Target, a YbaK/aminoacyl-tRNA synthetase-associated domain-containing protein from Pseudomonadota (possibly a single domain of it): MDIMARLADWHITPPLIEHPPLHSCDDADRLLVDRPGTRLKNLFLRDNYGRKHALLLTPPNKQVDLKALSRQQGWSRLGFASAERLDRYLGVAPGHVSVLALVNDAQQQVELWLDEDLQDGDNFHCHPLRNTATVLLSRADLQRFTEQTGHTPVWLPVPSF

Starting binder, a 115-residue nanobody numbered sequentially rather than by an antibody scheme: QVQLQESGGGLVQPGGSLRLSCAASGSISRFSWMGWYRQPPGKQREWVATILSDGSTMYADSVKGRFAISRDNAKNTVYLQMNDLKPEDTAVYYCNAVGKLSPSWGQGTQVTVSS

The predicted pose of the binder on its target:
């Protein structure tokens, strides 16, 4: 899928930064830390039974307490979803996860959770389904995107260690 | 704002060498990275090599061991030394530089590797 063409159809034309392939967290830190905007960590989560899924966006350095988050949300124990679940629900490989992958969740089977610590952020760093580019997605464009995909964001306090 | 101008392209036989230069109109020390891309005939532009502000380098697998990127901050110039050239290296080579958001691109220099 050409995600940038899809975004353009929805009147979403974010700035795009082309960069070398990001093969490690150190590469991303060195290449992107000085870029404007808000960096994200994307966590694809499932409940203990693998029946409910969430894409959680947090600040990159936050150490999420999944047990506390499970209790807060009333879900069975949360865990990280497998690469097979990433491919099935979001159509992406590990390392390519971004909020833009929700375009592949046509049946809205994945909940979108936004950490309240991001509430003052803007121009979010999102991979456009490849690790050789990053778009700067404004808050307004994030809202347009999620309206088009049918994923109503849930802003929540994210417990941390 | 900063202009980039590539030079050093040309026609070369397989196995030969060329050195490309990318001269900037201003200081290159402000960029987070500079690099080289190439566009082979009839194909999409592809990444070749990058040099970061700390001097570390990254290379595409297709050129690793044959190409070397370097820079000279005093001359505001980035170089691409290309050795053991192959016909598949034929392309227009573009220099780019990224500071904070928008990249600066050069106009390109043609490299043709032909027997």
């Amino acid at each position: 899928m050409d995600i940038m063409a899809r975004l353009a159809d929805w009147h979403i034309t974010p700035p795009l930064i082309e960069h070398p392939p990001l093969h490690s967290c150190d590469d991303a830190d060195r290449l992107l830390v000085d870029r404007p905007g808000t960096r994200l960590k994307n966590l694809f989560l499932r409940d203990n039974y693998g029946r409910k899924h969430a894409l959680l966006l947090t600040p990159p350095n936050k150490q999420v307490d999944l047990k506390a988050l499970s209790r807060q949300q009333g879900w069975s124990r949360l865990g990280f979803a497998s690469a097979e679940r990433l491919d099935r629900y979001l159509g992406v490989a590990p390392g390519h996860v971004s909020v833009l992958a929700l375009v592949n969740d046509a049946q809205q089977q994945v909940e979108l959770w936004l950490d309240e610590d991001l509430q003052d952020g803007d121009n979010f760093h999102c991979h456009p389904l490849r690790n050789t580019a990053t778009v700067l997605l404004s808050r307004a464009d994030l809202q347009r995107f999620t309206e088009q995909t049918g994923h109503t964001p849930v802003w929540l306090p994210v417990p941390s260690f | 704002q900063v202009q980039l101008q590539e030079s050093g392209g040309g026609l070369v036989q397989p196995g030969g060498s060329l050195r490309l230069s990318c001269a900037a109109s201003g200081s290159i020390s402000r960029f987070s990275w500079m690099g080289w891309y190439r566009q082979p005939p009839g194909k999409q532009r592809e990444w070749v090599a990058t040099i970061l502000s700390d001097g570390s380098t990254m290379y595409a697998d297709s050129v690793k061991g044959r190409f070397a990127i370097s820079r000279d901050n005093a001359k505001n110039t980035v170089y691409l030394q290309m050795n053991d050239l192959k016909p598949e290296d034929t392309a227009v080579y573009y220099c780019n530089a990224v500071g904070k958001l928008s990249p600066s691109w050069g106009q390109g220099t043609q490299v043709t590797v032909s027997s």

The site on the target comprised strand residues Ile17, Glu18 and Leu136, helical Arg30 and Leu31, and loop residues including His19 to Pro21, Val33 to Pro36, and Asn123. All structures and binding outcomes here were predicted by computer, and none was measured experimentally. Each variant was compared with the template, the best design up to that point.

## Variant 1: G99Y

The first swap put an aromatic ring in place of Gly99 in the binder's CDR3. The starting design had no reliable placement on the target, so the glycine had no assignable partner. The variant ranked about level and was not kept. Its placement remained uncertain.

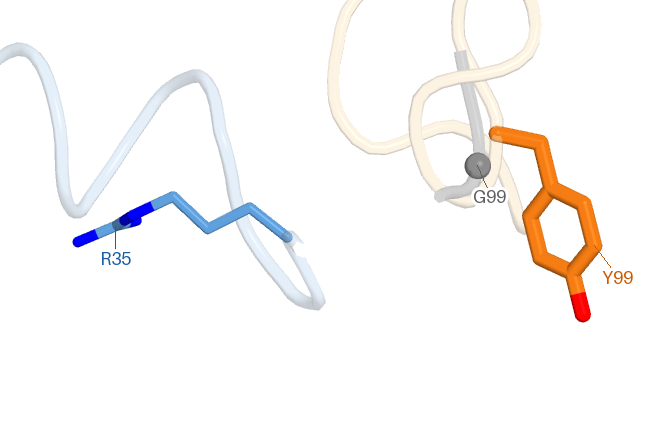
G99Y is shown near target Arg35, with the old residue gray, the new one orange and the target blue. These views use one predicted model apiece and draw its polar contacts as dashes; the description keeps to bonds found in a majority of the models.

## Variant 2: K100R

Binder Lys100 in CDR3, also without known contacts, became arginine. The ranking was essentially unchanged, and the template stayed. Exchanging one positive side chain for another did not settle the binder's position.

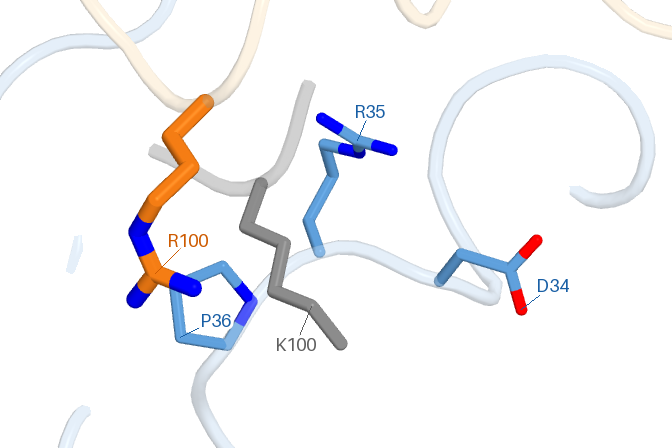
K100R appears with target Asp34, Arg35 and Pro36.

## Variant 3: L52A

This swap shortened Leu52 in the binder's CDR2, whose partners were likewise undefined. It ranked worse and was dropped. Alanine offers less hydrophobic surface, but with neither design reliably placed, no lost contact could be identified.

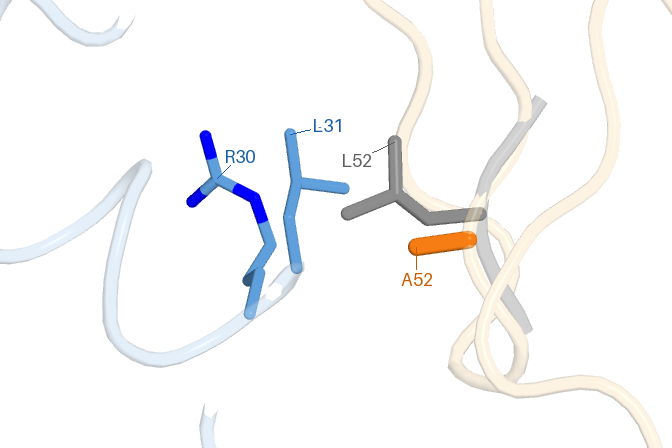
L52A is drawn beside target Arg30 and Leu31.

## Variant 4: K100W

Binder Lys100, still without assigned contacts, traded its charge for a bulky indole. The result ranked worse, so lysine stayed. No dependable pose emerged to explain why.

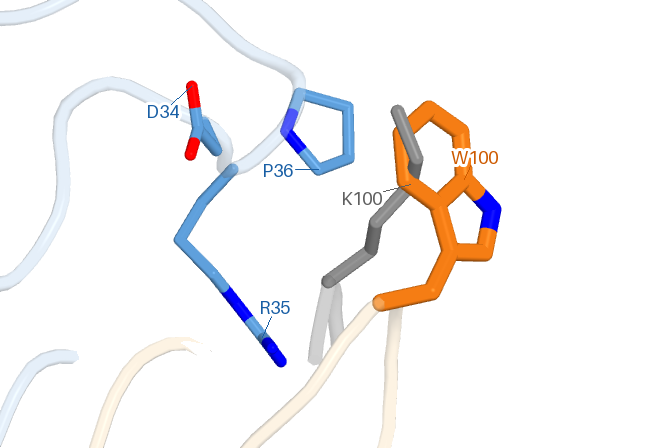
K100W is shown with target Asp34, Arg35 and Pro36.

## Variant 5: P103D

Pro103 in the binder's CDR3, with no established partner, became aspartate. This variant ranked better and became the template. The binder now had a credible pose, with Asp103 grazing target Ile17 and Arg35. A negative charge near the arginine may have helped, as may freeing the backbone from proline's ring.

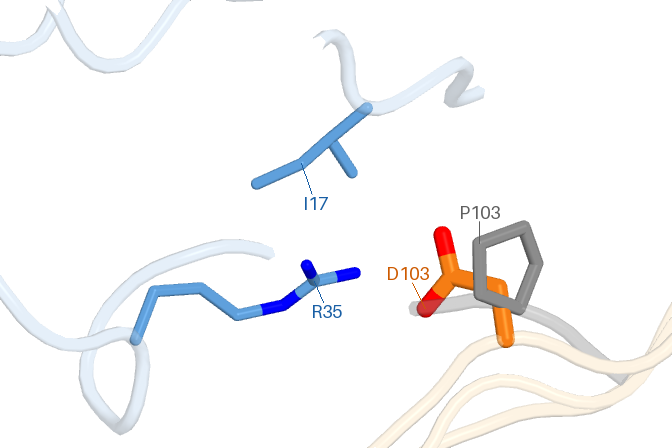
P103D appears beside target Ile17 and Arg35.

## Variant 6: L52F

Binder Leu52, now resting against target Arg30 and Leu31, was enlarged to phenylalanine. The swap ranked better and was carried forward.

Phe52 kept both partners, and its broad ring probably covered their aliphatic surfaces more fully, consistent with alanine's poorer showing. Binder Asp54 gained a salt bridge to target Arg30, and binder Val98 met target Ile17. Meanwhile, binder Thr50 and Met58 eased off target Pro20, and Met58 also left target Leu31.

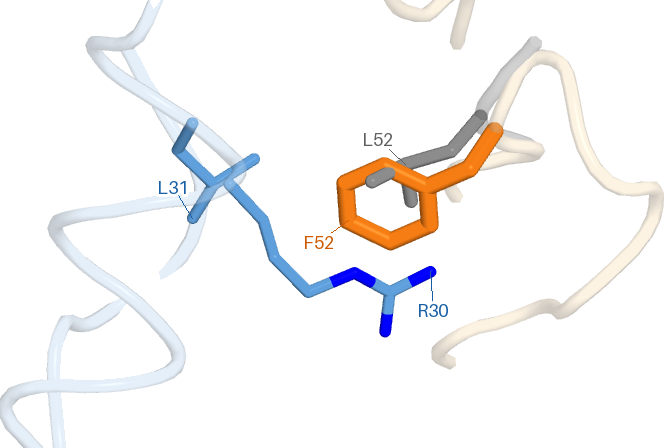
L52F is drawn with target Arg30 and Leu31.

## Variant 7: S32R

Ser32 in the binder's CDR1, which hydrogen-bonded to target Asp34, became arginine. The variant ranked far worse and was discarded. The binder lost its reliable pose. Although the charge complemented aspartate, this template may have been unable to accommodate the longer side chain.

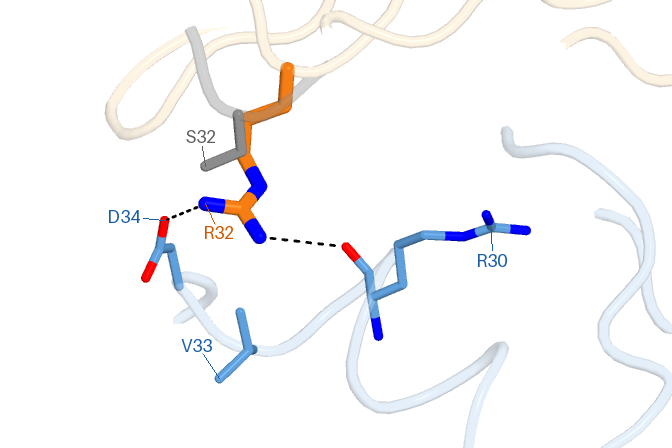
S32R is shown with target Arg30, Val33 and Asp34.

## Variant 8: W33T+T50S

Binder Trp33 in CDR1 lay against target His19, Pro20 and Leu31 and hydrogen-bonded to the Leu31 backbone, while binder Thr50 in CDR2 only brushed target Pro20. Both were made smaller. The pair ranked far worse and was not kept.

Thr33 merely grazed target Arg30, and Ser50 still brushed Pro20. Binder Tyr37 gained packing and a backbone hydrogen bond at target Glu18, binder Val98 moved from target Ile17 to Arg35, and binder Asp54 lost its salt bridge. Lost hydrophobic cover over target Leu31 was a plausible cause, though neither swap was tested alone.

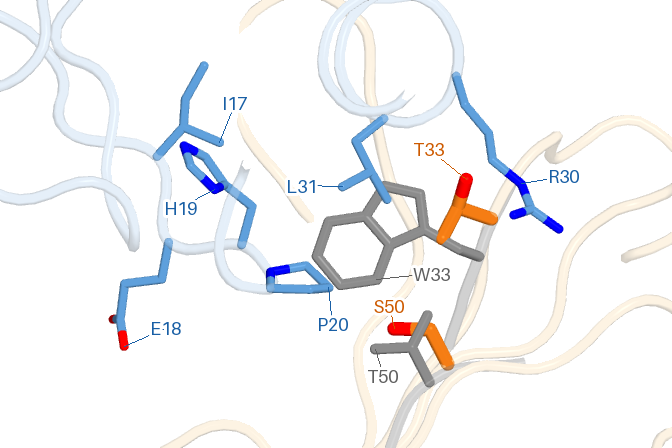
W33T+T50S appears with target residues including His19, Pro20, Arg30 and Leu31.

## Variant 9: K100R

The arginine swap was repeated on the current template, where binder Lys100 lay against target Asp34. It ranked far worse, leaving the template unchanged. Arg100 hardly reached Asp34, and binder Val98 lost target Ile17. The wider guanidinium group perhaps disturbed a CDR3 fit that had not been established when this swap first proved neutral.

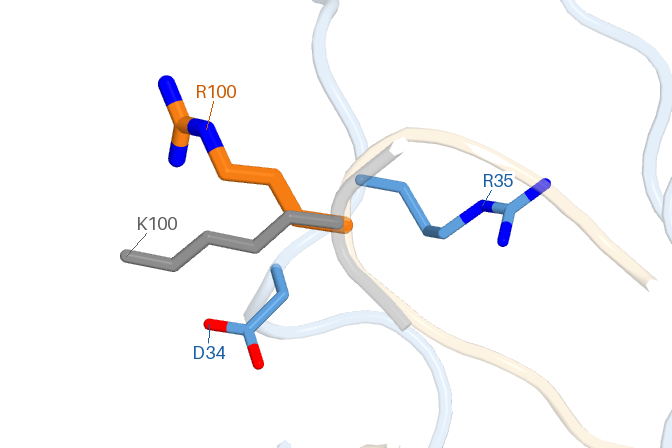
K100R is drawn beside target Asp34 and Arg35.

## Variant 10: G99F+S102G

Both swaps lay in the binder's CDR3, where Gly99 made a backbone hydrogen bond to target Arg35 and Ser102 lightly touched the same residue. Together they ranked far worse and were dropped. Neither new residue held a lasting target contact. The ring may have displaced the backbone, or the new glycine may have loosened the loop.

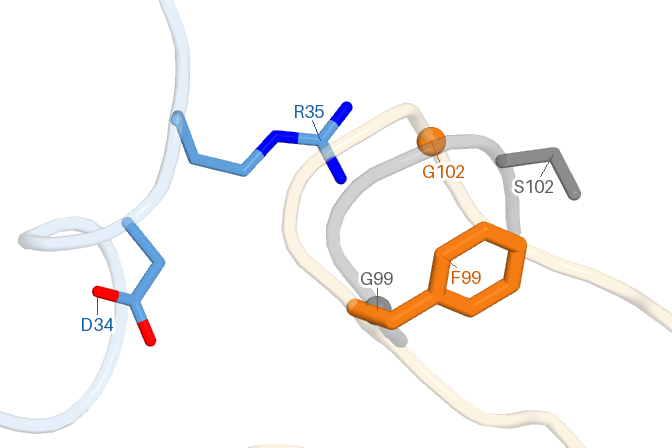
G99F+S102G is shown with target Asp34 and Arg35.

## Variant 11: D103G

Binder Asp103, by now salt-bridged to target Arg35, was reduced to glycine. This ranked far worse, and aspartate was retained.

Gly103 had no stable partner. Binder Lys100 gained a backbone hydrogen bond to target Arg35, but binder Asp54 lost its bridge to target Arg30. Since glycine also lacks proline's ring, the earlier benefit of aspartate probably came from its carboxylate.

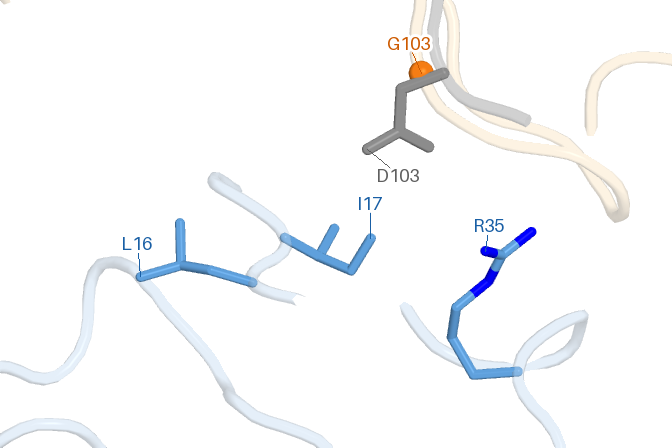
D103G appears with target Leu16, Ile17 and Arg35.

## Variant 12: S32V+T50Y

Binder Ser32, hydrogen-bonded to target Asp34, became valine, and binder Thr50, at the edge of target Pro20, became tyrosine. The combination ranked far worse and was set aside. No trustworthy pose remained. Valine's side chain cannot hydrogen-bond, and tyrosine may have crowded the interface, but their effects could not be separated.

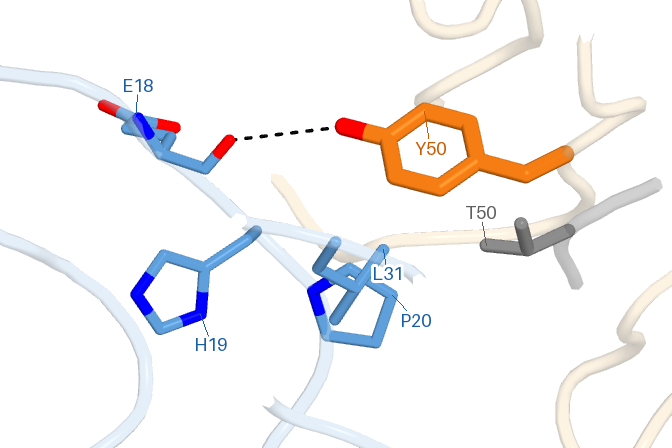
T50Y is drawn with target Glu18, His19, Pro20 and Leu31.

## Variant 13: S32D+G99A+K100R

These swaps changed binder Ser32 and Lys100, both in contact with target Asp34, and binder Gly99, whose backbone bonded to target Arg35. The variant ranked far worse and was not adopted. The binder's placement again became uncertain. Aspartate could have repelled target Asp34, although K100R alone had already been costly on this template.

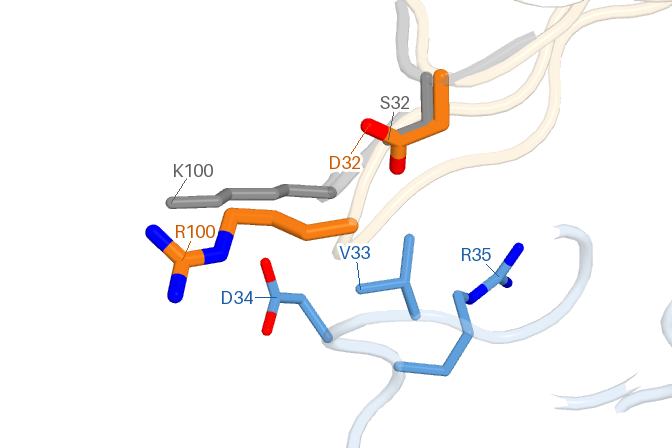
S32D and K100R are shown with target Val33, Asp34 and Arg35.

## Variant 14: W33I+V98T+L101W

Binder Trp33 covered target His19, Pro20 and Leu31 and bonded to the Leu31 backbone. In the binder's CDR3, Val98 rested on target Ile17, while Leu101 had no persistent partner. Swapping all three gave a variant that ranked better and took over as the template.

Ile33 kept only the packing on target Leu31, Thr98 lay against target Arg35, and Trp101 reached target Pro36, Asn123 and Leu136. Binder Tyr37 engaged target Glu18 as in variant 8, binder Met58 regained target Leu31, and binder Asp54 lost its salt bridge. Unlike threonine, isoleucine at position 33 preserved hydrophobic contact with Leu31. That and the new tryptophan patch may have contributed, but no swap was isolated.

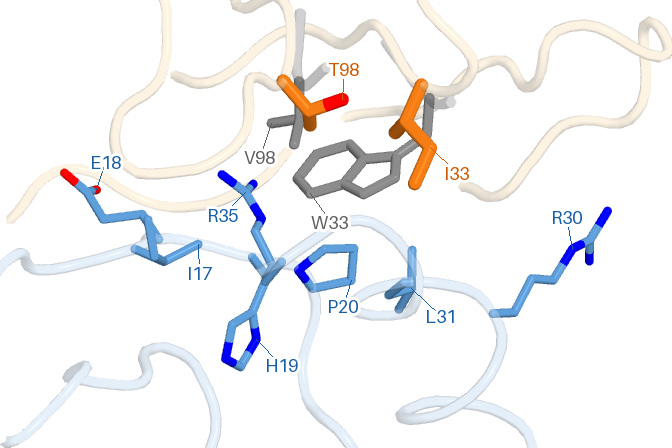
W33I and V98T appear with target residues including Ile17, Pro20, Leu31 and Arg35.

## Variant 15: S32R+D54N

Binder Ser32, still hydrogen-bonded to target Asp34, became arginine. Binder Asp54 in CDR2, now only skimming target Arg30, became neutral asparagine. The pair ranked better and was kept.

Arg32 formed a salt bridge with target Asp34 and a hydrogen bond to the backbone of target Arg30, while Asn54 made no lasting contact. S32R alone had ranked far worse on an earlier template, so context evidently mattered. Replacing the neighboring Trp33 may have made room, or D54N may have helped.

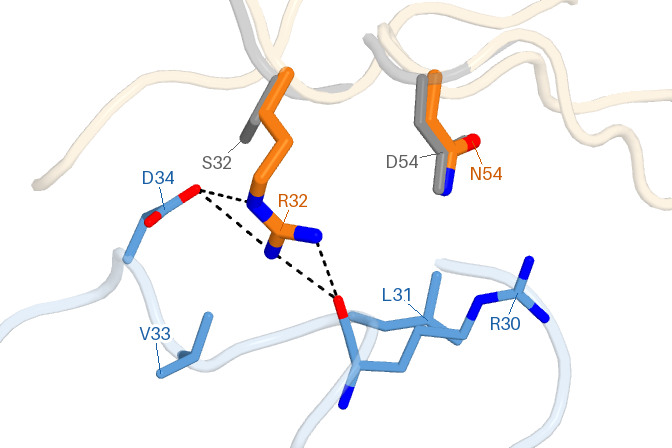
S32R+D54N is drawn with target Arg30, Leu31, Val33 and Asp34.

## What the target wanted

Variant 15 was the best design overall. It ranked far better than the start and had a confidently predicted interface, carrying S32R+W33I+L52F+D54N+V98T+L101W+P103D.

Final sequence: QVQLQESGGGLVQPGGSLRLSCAASGSISRFRIMGWYRQPPGKQREWVATIFSNGSTMYADSVKGRFAISRDNAKNTVYLQMNDLKPEDTAVYYCNATGKWSDSWGQGTQVTVSS

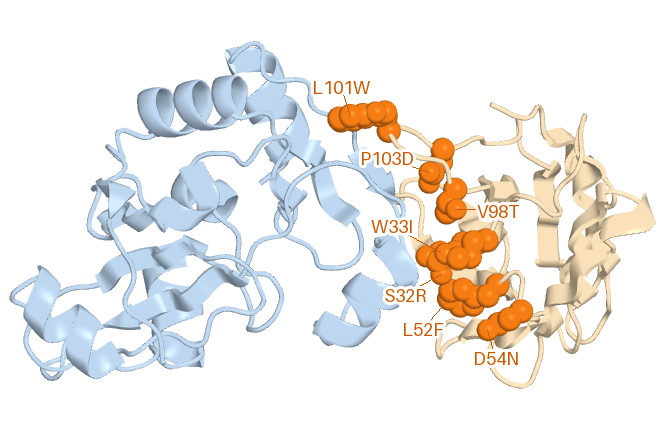
The final complex is shown with the target pale blue, the binder pale orange and the changed side chains as orange spheres.

The predictions favored hydrophobic cover over target Leu31, supplied by binder Ile33, Phe52 and Met58, with the aromatic ring at 52 supported by a single swap. At target Arg35, they favored an acidic side chain at binder position 103, accompanied by Thr98 packing and the Gly99 backbone hydrogen bond. A large aromatic at binder 101 and arginine at binder 32, facing target Asp34, were favored only in combination with other swaps.

The binder's unchanged framework also carried part of the modelled interface. Tyr37, Arg45 and Trp105 surrounded target Glu18, with Arg45 supplying a salt bridge, and Trp47 lay on target Pro20 and Pro21.

The predictions argued against removing the binder's Asp103 carboxylate, shrinking position 52, replacing Lys100 with arginine or tryptophan, and adding Arg32 alone while Trp33 and Asp54 remained. With less certainty, because they came in groups, they disfavored valine or aspartate at 32, threonine at 33, serine or tyrosine at 50, glycine at 102, and a side chain at 99 once the binder had found its pose.